Scientist: The target is a putative bacterial transcriptional regulator, possibly just one domain of it: MIRYHLKHLIADLELKLGQRVSLKEISEKTGIHLSTLSRIANQKAANTTIGNLEKICLFFDCSIGDLVEILPDQEGISQKQAK

The starting binder is a nanobody of 126 residues: QVQLQESGGGLVQAGGSLRLSCAASGGDVVIRTMAWFRQAPGKAREFAAGISKSGRVTDYEDSVKGRFTISRDNAKNTMYLQMNSLKPEDTAVYYCAAADFSIVFLFREEDLYKYWGKGTQVTVSS

A model of the two together, with the target as the first chain:
């Protein structure tokens, strides 16, 4: 299971910057569609591109490992999520 | 406490080159964003160039694009500004600035830089 740390990265930036950083602003600065960012933030991005991940990492000046994490399979849920 | 020390300033003839260095020391804080600002006599301090921690994202004021190159060596905690094709209007005190968080799309926002050097004088003669 892939987990995206986009909300965590936003929260950390907001704390240091002292102001809100909206998904709309990130969308405008990165060129990534707002709906795509929303799906990534809410762990609903089944098929996001490596290009979108690169743009997000450049915006936050972070590594891919700061943005994505591979987690063990979820216990108690026997669903096929990879497709 | 992070301390920034500029070096490499001096007097140079128009068309010449200088390389400025800014060494960061004195803290456990990871310096993320670094920039050069400059202040000409009688003018407000202005952004010259900025660089991300990774070095992959840079920004330049229009008047220096193509002539100045910003770079950094994170192993030495040092930022550089290679200044080529220098003009008399490049005469200024050059300040190193740093932030302990990423401000990649806000390089030019002077108020976001927490750490500042004392500046190094660059004088370009005709």
């Amino acid at each position: 299971m892939i987990r995206y740390h986009l909300k965590h990265l936003i929260a950390d930036l907001e704390l240091k910057l002292g102001q809100r950083v909206s998904l709309k602003e990130i969308s405008e600065k990165t060129g990534i569609h707002l709906s795509t960012l929303s799906r990534i933030a809410n762990q609903k991005a089944a098929n996001t591109t490596i290009g979108n991940l690169e743009k997000i990492c450049l915006f936050f000046d972070c590594s891919i490992g700061d943005l994505v994490e591979i987690l063990p399979d979820q216990e108690g849920i026997s669903q096929k999520q990879a497709k | 406490q992070v301390q920034l020390q500029e070096s490499g300033g001096g007097l140079v003839q128009a068309g010449g080159s200088l390389r400025l260095s800014c060494a960061a020391s004195g803290g456990d804080v990871v310096i993320r964003t670094m920039a050069w600002f400059r202040q000409a006599p009688g003018k407000a301090r202005e952004f010259a160039a900025g660089i991300s921690k990774s070095g992959r994202v840079t920004d330049y004021e229009d008047s220096v694009k193509g002539r100045f190159t910003i770079s950094r060596d994170n192993a030495k905690n040092t930022m550089y500004l290679q200044m080529n094709s220098l003009k008399p209007e490049d005469t200024a005190v050059y300040y190193c600035a740093a932030a302990d968080f990423s401000i990649v799309f806000l390089f030019r926002e002077e108020d976001l830089y927490k750490y500042w050097g004392k500046g190094t004088q660059v004088t370009v003669s005709s």

What does the site look like?

Colleague: The target's helices supply hydrophobic L13, L17, I26, L58, F59 and F60, along with charged K16, E25, K29 and E54. Its loops add Q19, R20, V21 and D61. Numbering runs sequentially along each chain, with no antibody scheme. All structures and outcomes here are computed, and none has been checked by experiment. Each mutant is built on the incumbent, the best design so far, and compared with it.

Scientist: What does V104T do in the binder's CDR3?

Colleague: Predicted binding is improved, and the mutant becomes the incumbent. The starting design has no reliable modelled pose, whereas T104 hydrogen bonds to the backbone of target F59. Threonine keeps valine's branched shape but exchanges a methyl for a hydroxyl, which may help fix the loop in place.

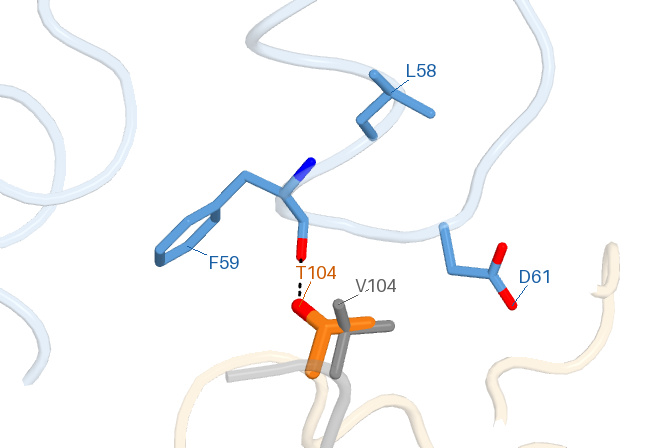
V104T near target L58, F59 and D61, with the old side chain in gray, the new one in orange and the target's residues in blue. Here and below, any dashes link polar atoms that lie close in one sampled model; a bond that most other predictions lack is treated as absent in the text.

Scientist: And R32N, in CDR1?

Colleague: It ranks better and is carried forward. R32 forms a salt bridge with target D61 and hydrogen bonds to its backbone, while N32 only grazes that residue. The contacts don't explain the gain, but they show that a salt bridge can be dispensable.

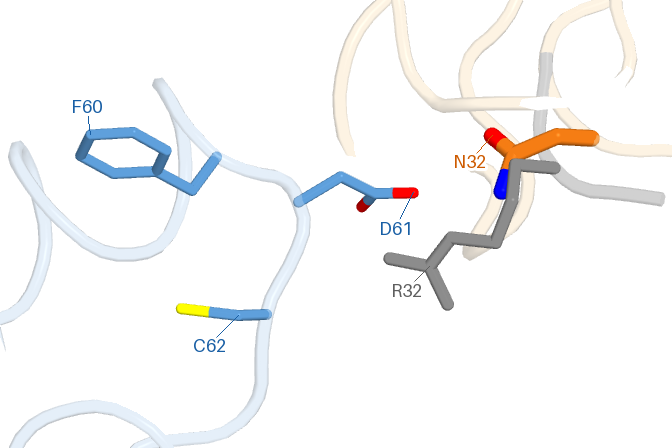
R32N beside target F60, D61 and C62.

Scientist: How does E110P fare in CDR3?

Colleague: Predicted binding is essentially unchanged, so the incumbent stays. Neither glutamate nor proline keeps steady contact with the target, which probably explains why losing a charge and constraining the backbone matter little here.

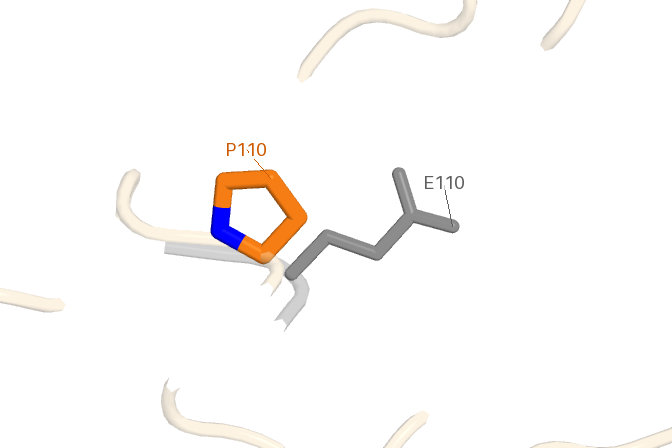
E110P, with no target residue close enough to be drawn.

Scientist: What about L106R, in the same loop?

Colleague: That substitution is predicted to be advantageous, and it joins the incumbent. Leucine rests against target L17. Arginine instead hydrogen bonds to target Q19 and forms a salt bridge with E25, while the backbone of binder F105 gains a hydrogen bond to target K29. A long, positive side chain seems well suited to this polar edge of the hydrophobic patch.

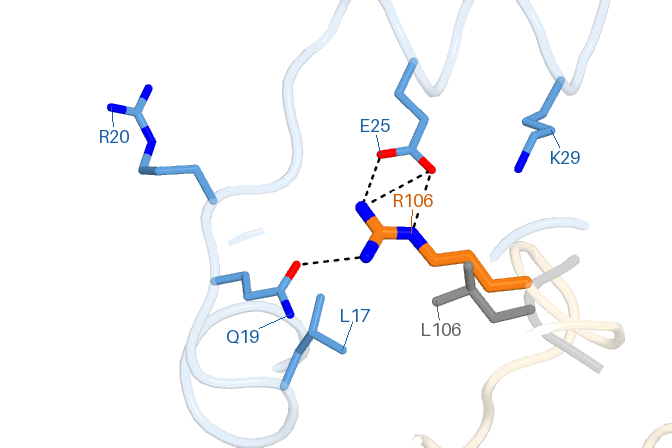
L106R among target L17, Q19, R20, E25 and K29.

Scientist: What happens with R56T in CDR2?

Colleague: The mutant is much less likely to bind, by the model, and is dropped. R56 lies against target L58, pairs with the charge of D61 and hydrogen bonds to the backbone of C62. Threonine merely brushes L58, and binder S54 loses its backbone hydrogen bond to D61. A short, neutral side chain apparently cannot replace arginine's reach and charge.

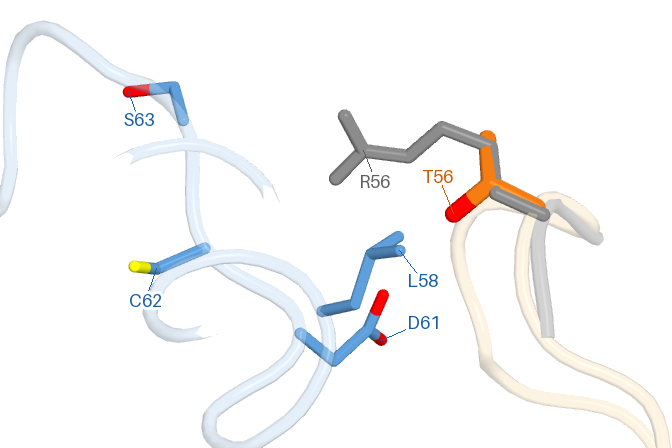
R56T near target L58, D61, C62 and S63.

Scientist: And S52Y, also in CDR2?

Colleague: Predicted binding is sharply reduced, so serine stays. S52 sits against target D61, and with tyrosine the model finds no dependable pose. There may be too little room for a ring, though without a pose that remains an inference.

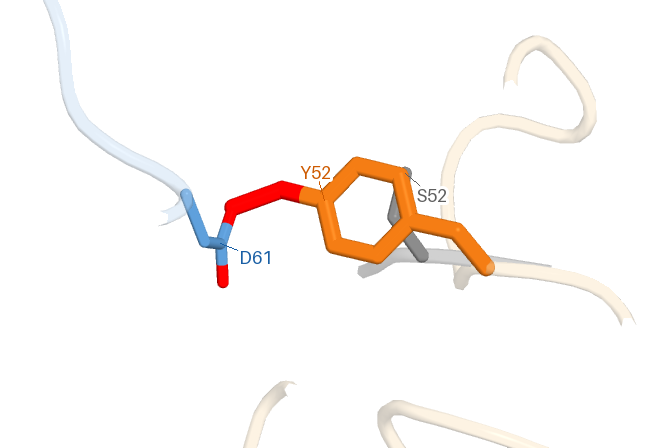
S52Y beside target D61.

Scientist: Back in CDR3, what does R106D do?

Colleague: It ranks far worse and is discarded. Arginine's links to target Q19 and E25 disappear, aspartate makes no lasting contact, and binder L112 comes away from target L17. Aspartate is much shorter, and its negative charge would be expected to repel E25.

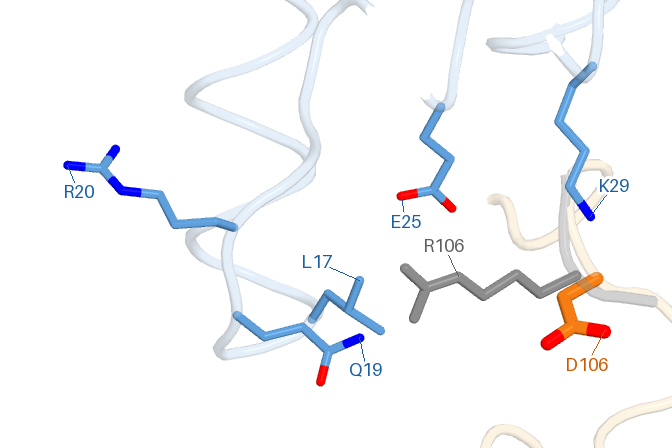
R106D with target L17, Q19, R20, E25 and K29.

Scientist: How about R106N?

Colleague: This is predicted to be very damaging, and arginine remains. Asparagine holds neither Q19 nor E25 on the target, nor anything else steadily. Since it is neutral, repulsion alone cannot account for both results. The common loss is arginine's length and positive charge.

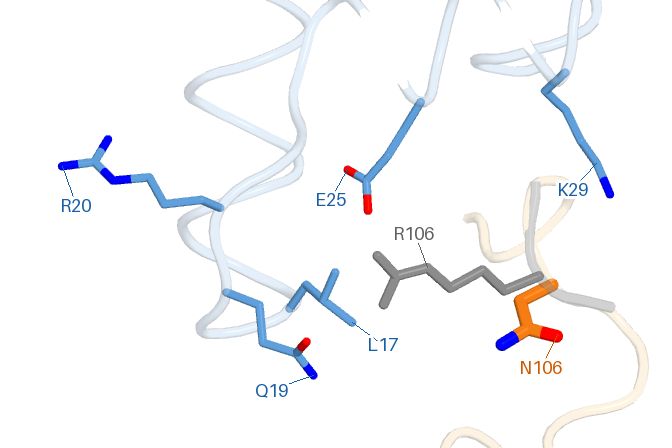
R106N with target L17, Q19, R20, E25 and K29.

Scientist: What comes of combining S102M and R106G in CDR3?

Colleague: Predicted binding falls steeply, and neither is kept. In the incumbent, S102 lightly touches target L13, F60 and D61, while R106 engages Q19 and E25. The mutant has no credible pose. Glycine removes the side chain that makes those polar links and methionine adds bulk, but their effects cannot be separated.

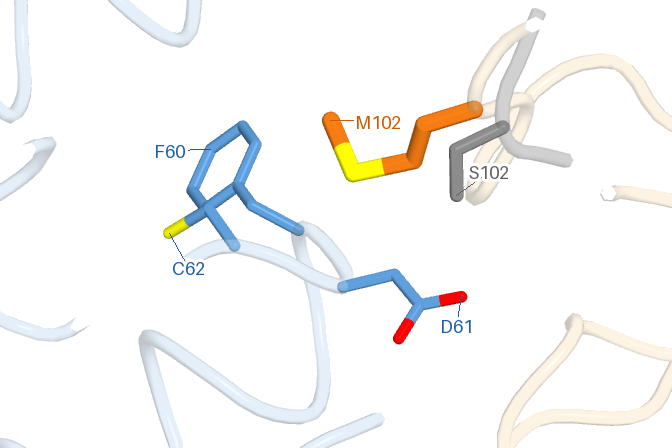
S102M near target F60, D61 and C62.

Scientist: And S102H by itself?

Colleague: It ranks far below the incumbent, which stands. Histidine presses against target L13 and F60, where serine only skims them and D61. So closer contact need not help the prediction. Perhaps a partly polar ring fits poorly against these hydrophobic residues, or the position simply needs something small.

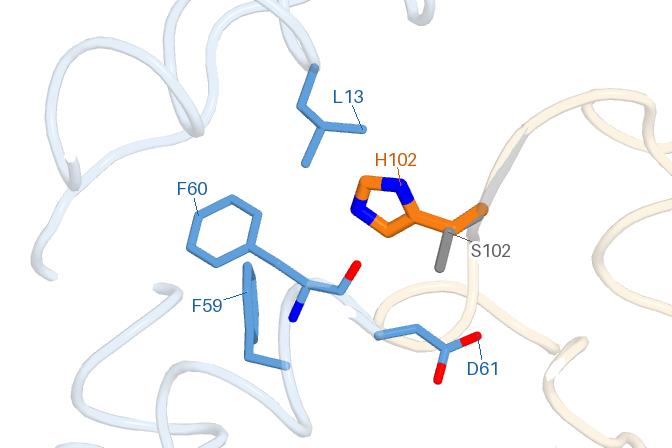
S102H beside target L13, F59, F60 and D61.

Scientist: What about S52N in CDR2 with S102V in CDR3?

Colleague: By the model, that mutant is far less likely to bind, and it is set aside. V102 sits more firmly than serine on target F60 and D61, binder F105 gains contact with target V21, and binder R106 hydrogen bonds to the backbone of target R20. However, N52 only grazes target L58 and D61, and D61 loses its hydrogen bonds with binder S54 and its salt bridge with binder R56. The CDR2 losses may outweigh the CDR3 gains, though either substitution could be responsible.

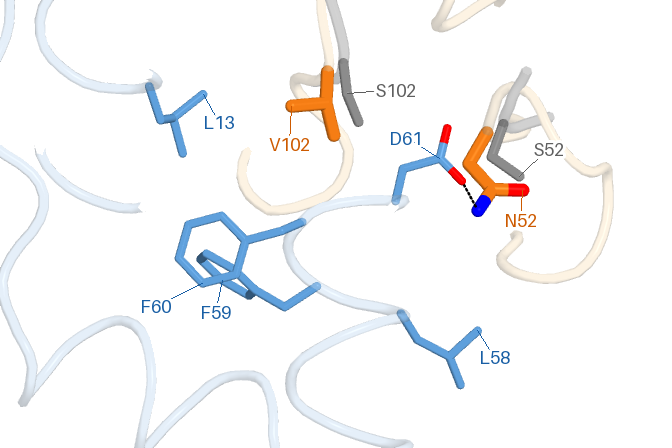
S102V and S52N near target L13, L58, F59, F60 and D61.

Scientist: How do S54F in CDR2 and F101Y in CDR3 fare together?

Colleague: Predicted binding is greatly reduced, so both are left behind. In the incumbent, S54 hydrogen bonds to target D61 through its side chain and backbone, and F101 lies across target L13, K16 and L17. The mutant yields no trustworthy pose. One substitution removes a hydroxyl beside an acid and the other adds one to a largely hydrophobic contact, so either could plausibly hurt.

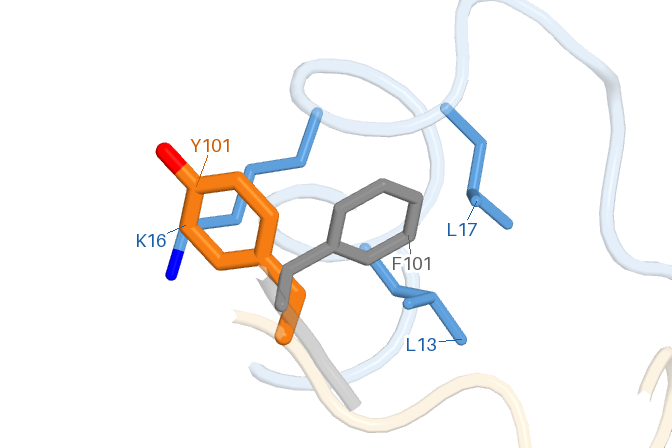
F101Y against target L13, K16 and L17.

Scientist: What does V57I do in CDR2?

Colleague: It is predicted to be highly damaging, and valine stays. Both side chains rest on target L58, but with isoleucine, binder S52 loses contact with target D61 and binder S54 loses its backbone hydrogen bond there. The extra carbon may nudge the loop out of position.

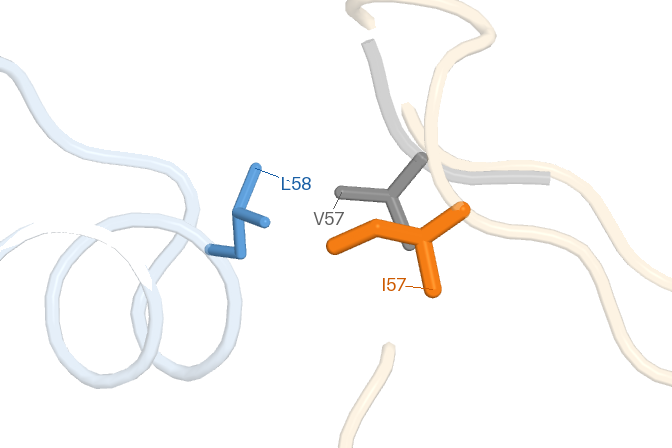
V57I beside target L58.

Scientist: And R56W in CDR2 with F105L in CDR3?

Colleague: The pair ranks much worse and is not adopted. In the incumbent, R56 engages target L58, D61 and C62, while F105 covers target L13, L17 and F59 and hydrogen bonds to K29 through its backbone. The mutant has no reliable pose. Losing arginine's charge would fit the R56T result, but this pair cannot assign the blame.

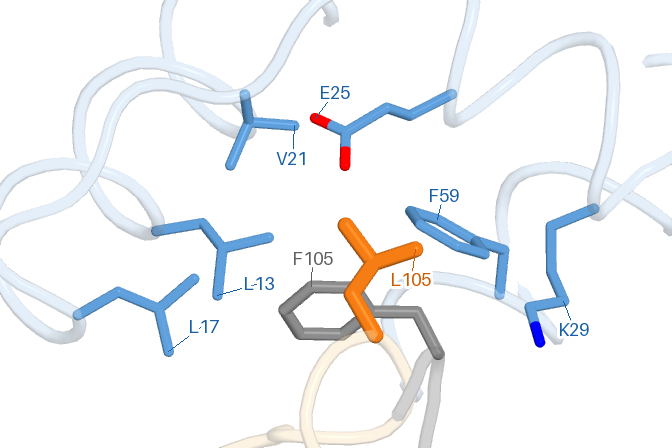
F105L among target L13, L17, V21, E25, K29 and F59.

Scientist: What happens with K53R and S54T, both in CDR2?

Colleague: Predicted binding drops a long way, and the incumbent holds. R53 replaces lysine's backbone hydrogen bond to target D61 with direct packing and a salt bridge, and binder N32 gains a hydrogen bond to D61. But T54 hardly reaches D61, where serine hydrogen bonds. Binder S52 also loses D61, and binder R56 loses its links to target D61 and C62. Together, these conservative substitutions seem to disrupt more than the new salt bridge repays.

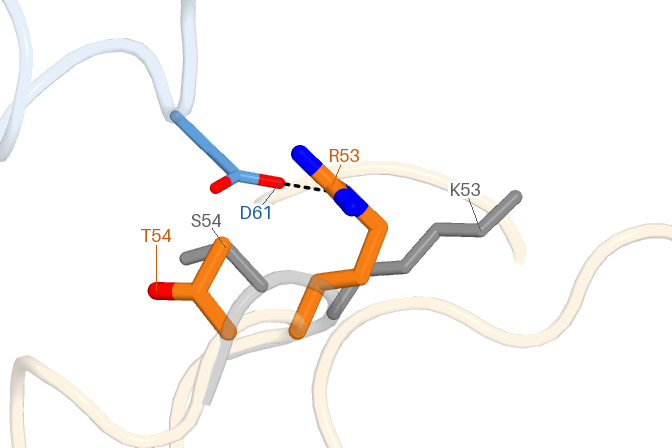
K53R and S54T around target D61.

Scientist: What about F105L with F107L, both in CDR3?

Colleague: This mutant is more likely to bind, by the model, and becomes the incumbent. L105 keeps the contact with target F59 and the backbone hydrogen bond to K29, but lies against I26 and K29 instead of L13 and L17. Position 107 has no steady target contact with either side chain.

The other loops adjust too. Binder R56 now forms a salt bridge with target E54. At target D61, binder N32 gains a hydrogen bond and binder K53 packs in, while the S52 contact and the backbone hydrogen bonds from K53 and S54 go. Leucine may fit better near target I26, but F107L could act indirectly, so the credit belongs to the pair. The result does suggest that R56W is the main problem in the earlier mutant containing F105L.

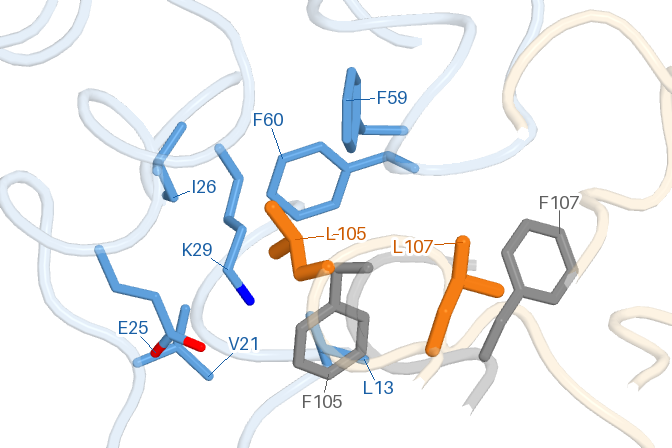
F105L and F107L near target L13, V21, E25, I26, K29, F59 and F60.

Scientist: On that background, what does R56F do in CDR2?

Colleague: It ranks far worse, so arginine is retained. Phenylalanine keeps contact with target L58 and adds T30 and K55, but cannot form the salt bridge with E54. Binder L105 also loses its backbone hydrogen bond to target K29. Binder R106 gains contact with target L17 and binder E109 hydrogen bonds to target Q19, evidently without compensating. Every replacement tried at 56 removes the positive charge, which suggests that packing alone is insufficient there.

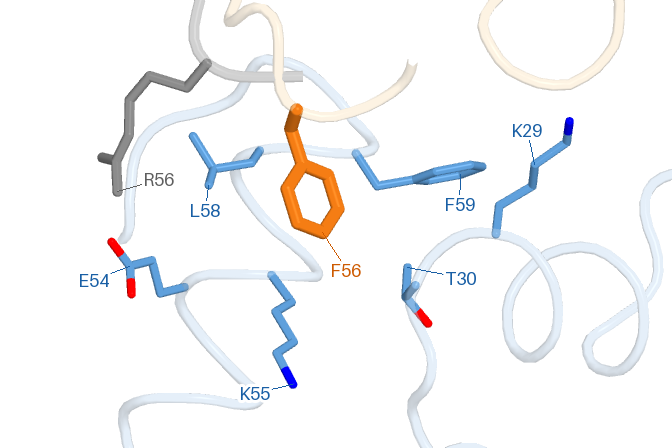
R56F among target K29, T30, E54, K55, L58 and F59.

Scientist: And L105H in CDR3?

Colleague: Predicted binding is reduced, and leucine stays. Histidine keeps target F59 and the backbone hydrogen bond to K29, but trades packing against I26 and K29 for L13. Binder S52, K53 and S54 recover their earlier contacts with target D61, while the N32 hydrogen bond, the K53 packing and the R56 salt bridge to target E54 vanish. This resembles the arrangement with F105, hinting that a ring here favors a different seating from leucine.

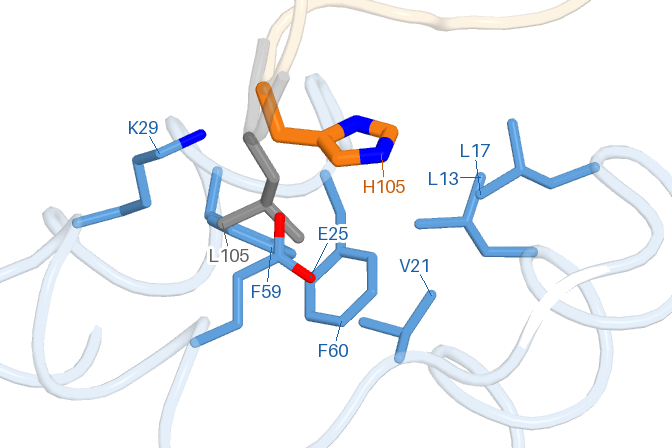
L105H among target L13, L17, V21, E25, K29, F59 and F60.

Scientist: Which design comes out best overall?

Colleague: The one carrying R32N, V104T, F105L, L106R and F107L. It ranks far better than the start and has a confidently predicted interface: QVQLQESGGGLVQAGGSLRLSCAASGGDVVINTMAWFRQAPGKAREFAAGISKSGRVTDYEDSVKGRFTISRDNAKNTMYLQMNSLKPEDTAVYYCAAADFSITLRLREEDLYKYWGKGTQVTVSS

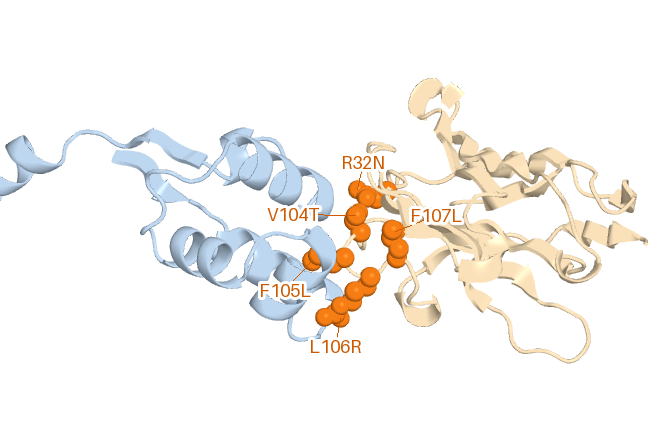
The whole final complex, with the target in pale blue, the binder in pale orange and the side chains that differ from the start as orange spheres.

Scientist: So what does this target want from a binder?

Colleague: The predictions favor a hydrophobic center flanked by arginines. Binder F101 covers target L13, K16 and L17, with binder L112 also on L17. Binder L105 fits against target I26, K29 and F59, and binder V57 and T104 also rest on F59. On one flank, binder R106 reaches target Q19, E25 and the R20 backbone. On the other, binder R56 pairs with target E54 and lies along L58. Small polar residues complete the fit: binder S102 hydrogen bonds to the backbone of target F59, and binder N32 to target D61, which binder K53 also touches.

The predictions argue against giving up either arginine, whether for a short side chain or, at 56, an aromatic one. They also disfavor histidine at binder position 105 and extra bulk at 52, 57 or 102, while position 110 tolerates proline. Above all, they favor additions that suit the whole interface, since a new contact often comes at the cost of others.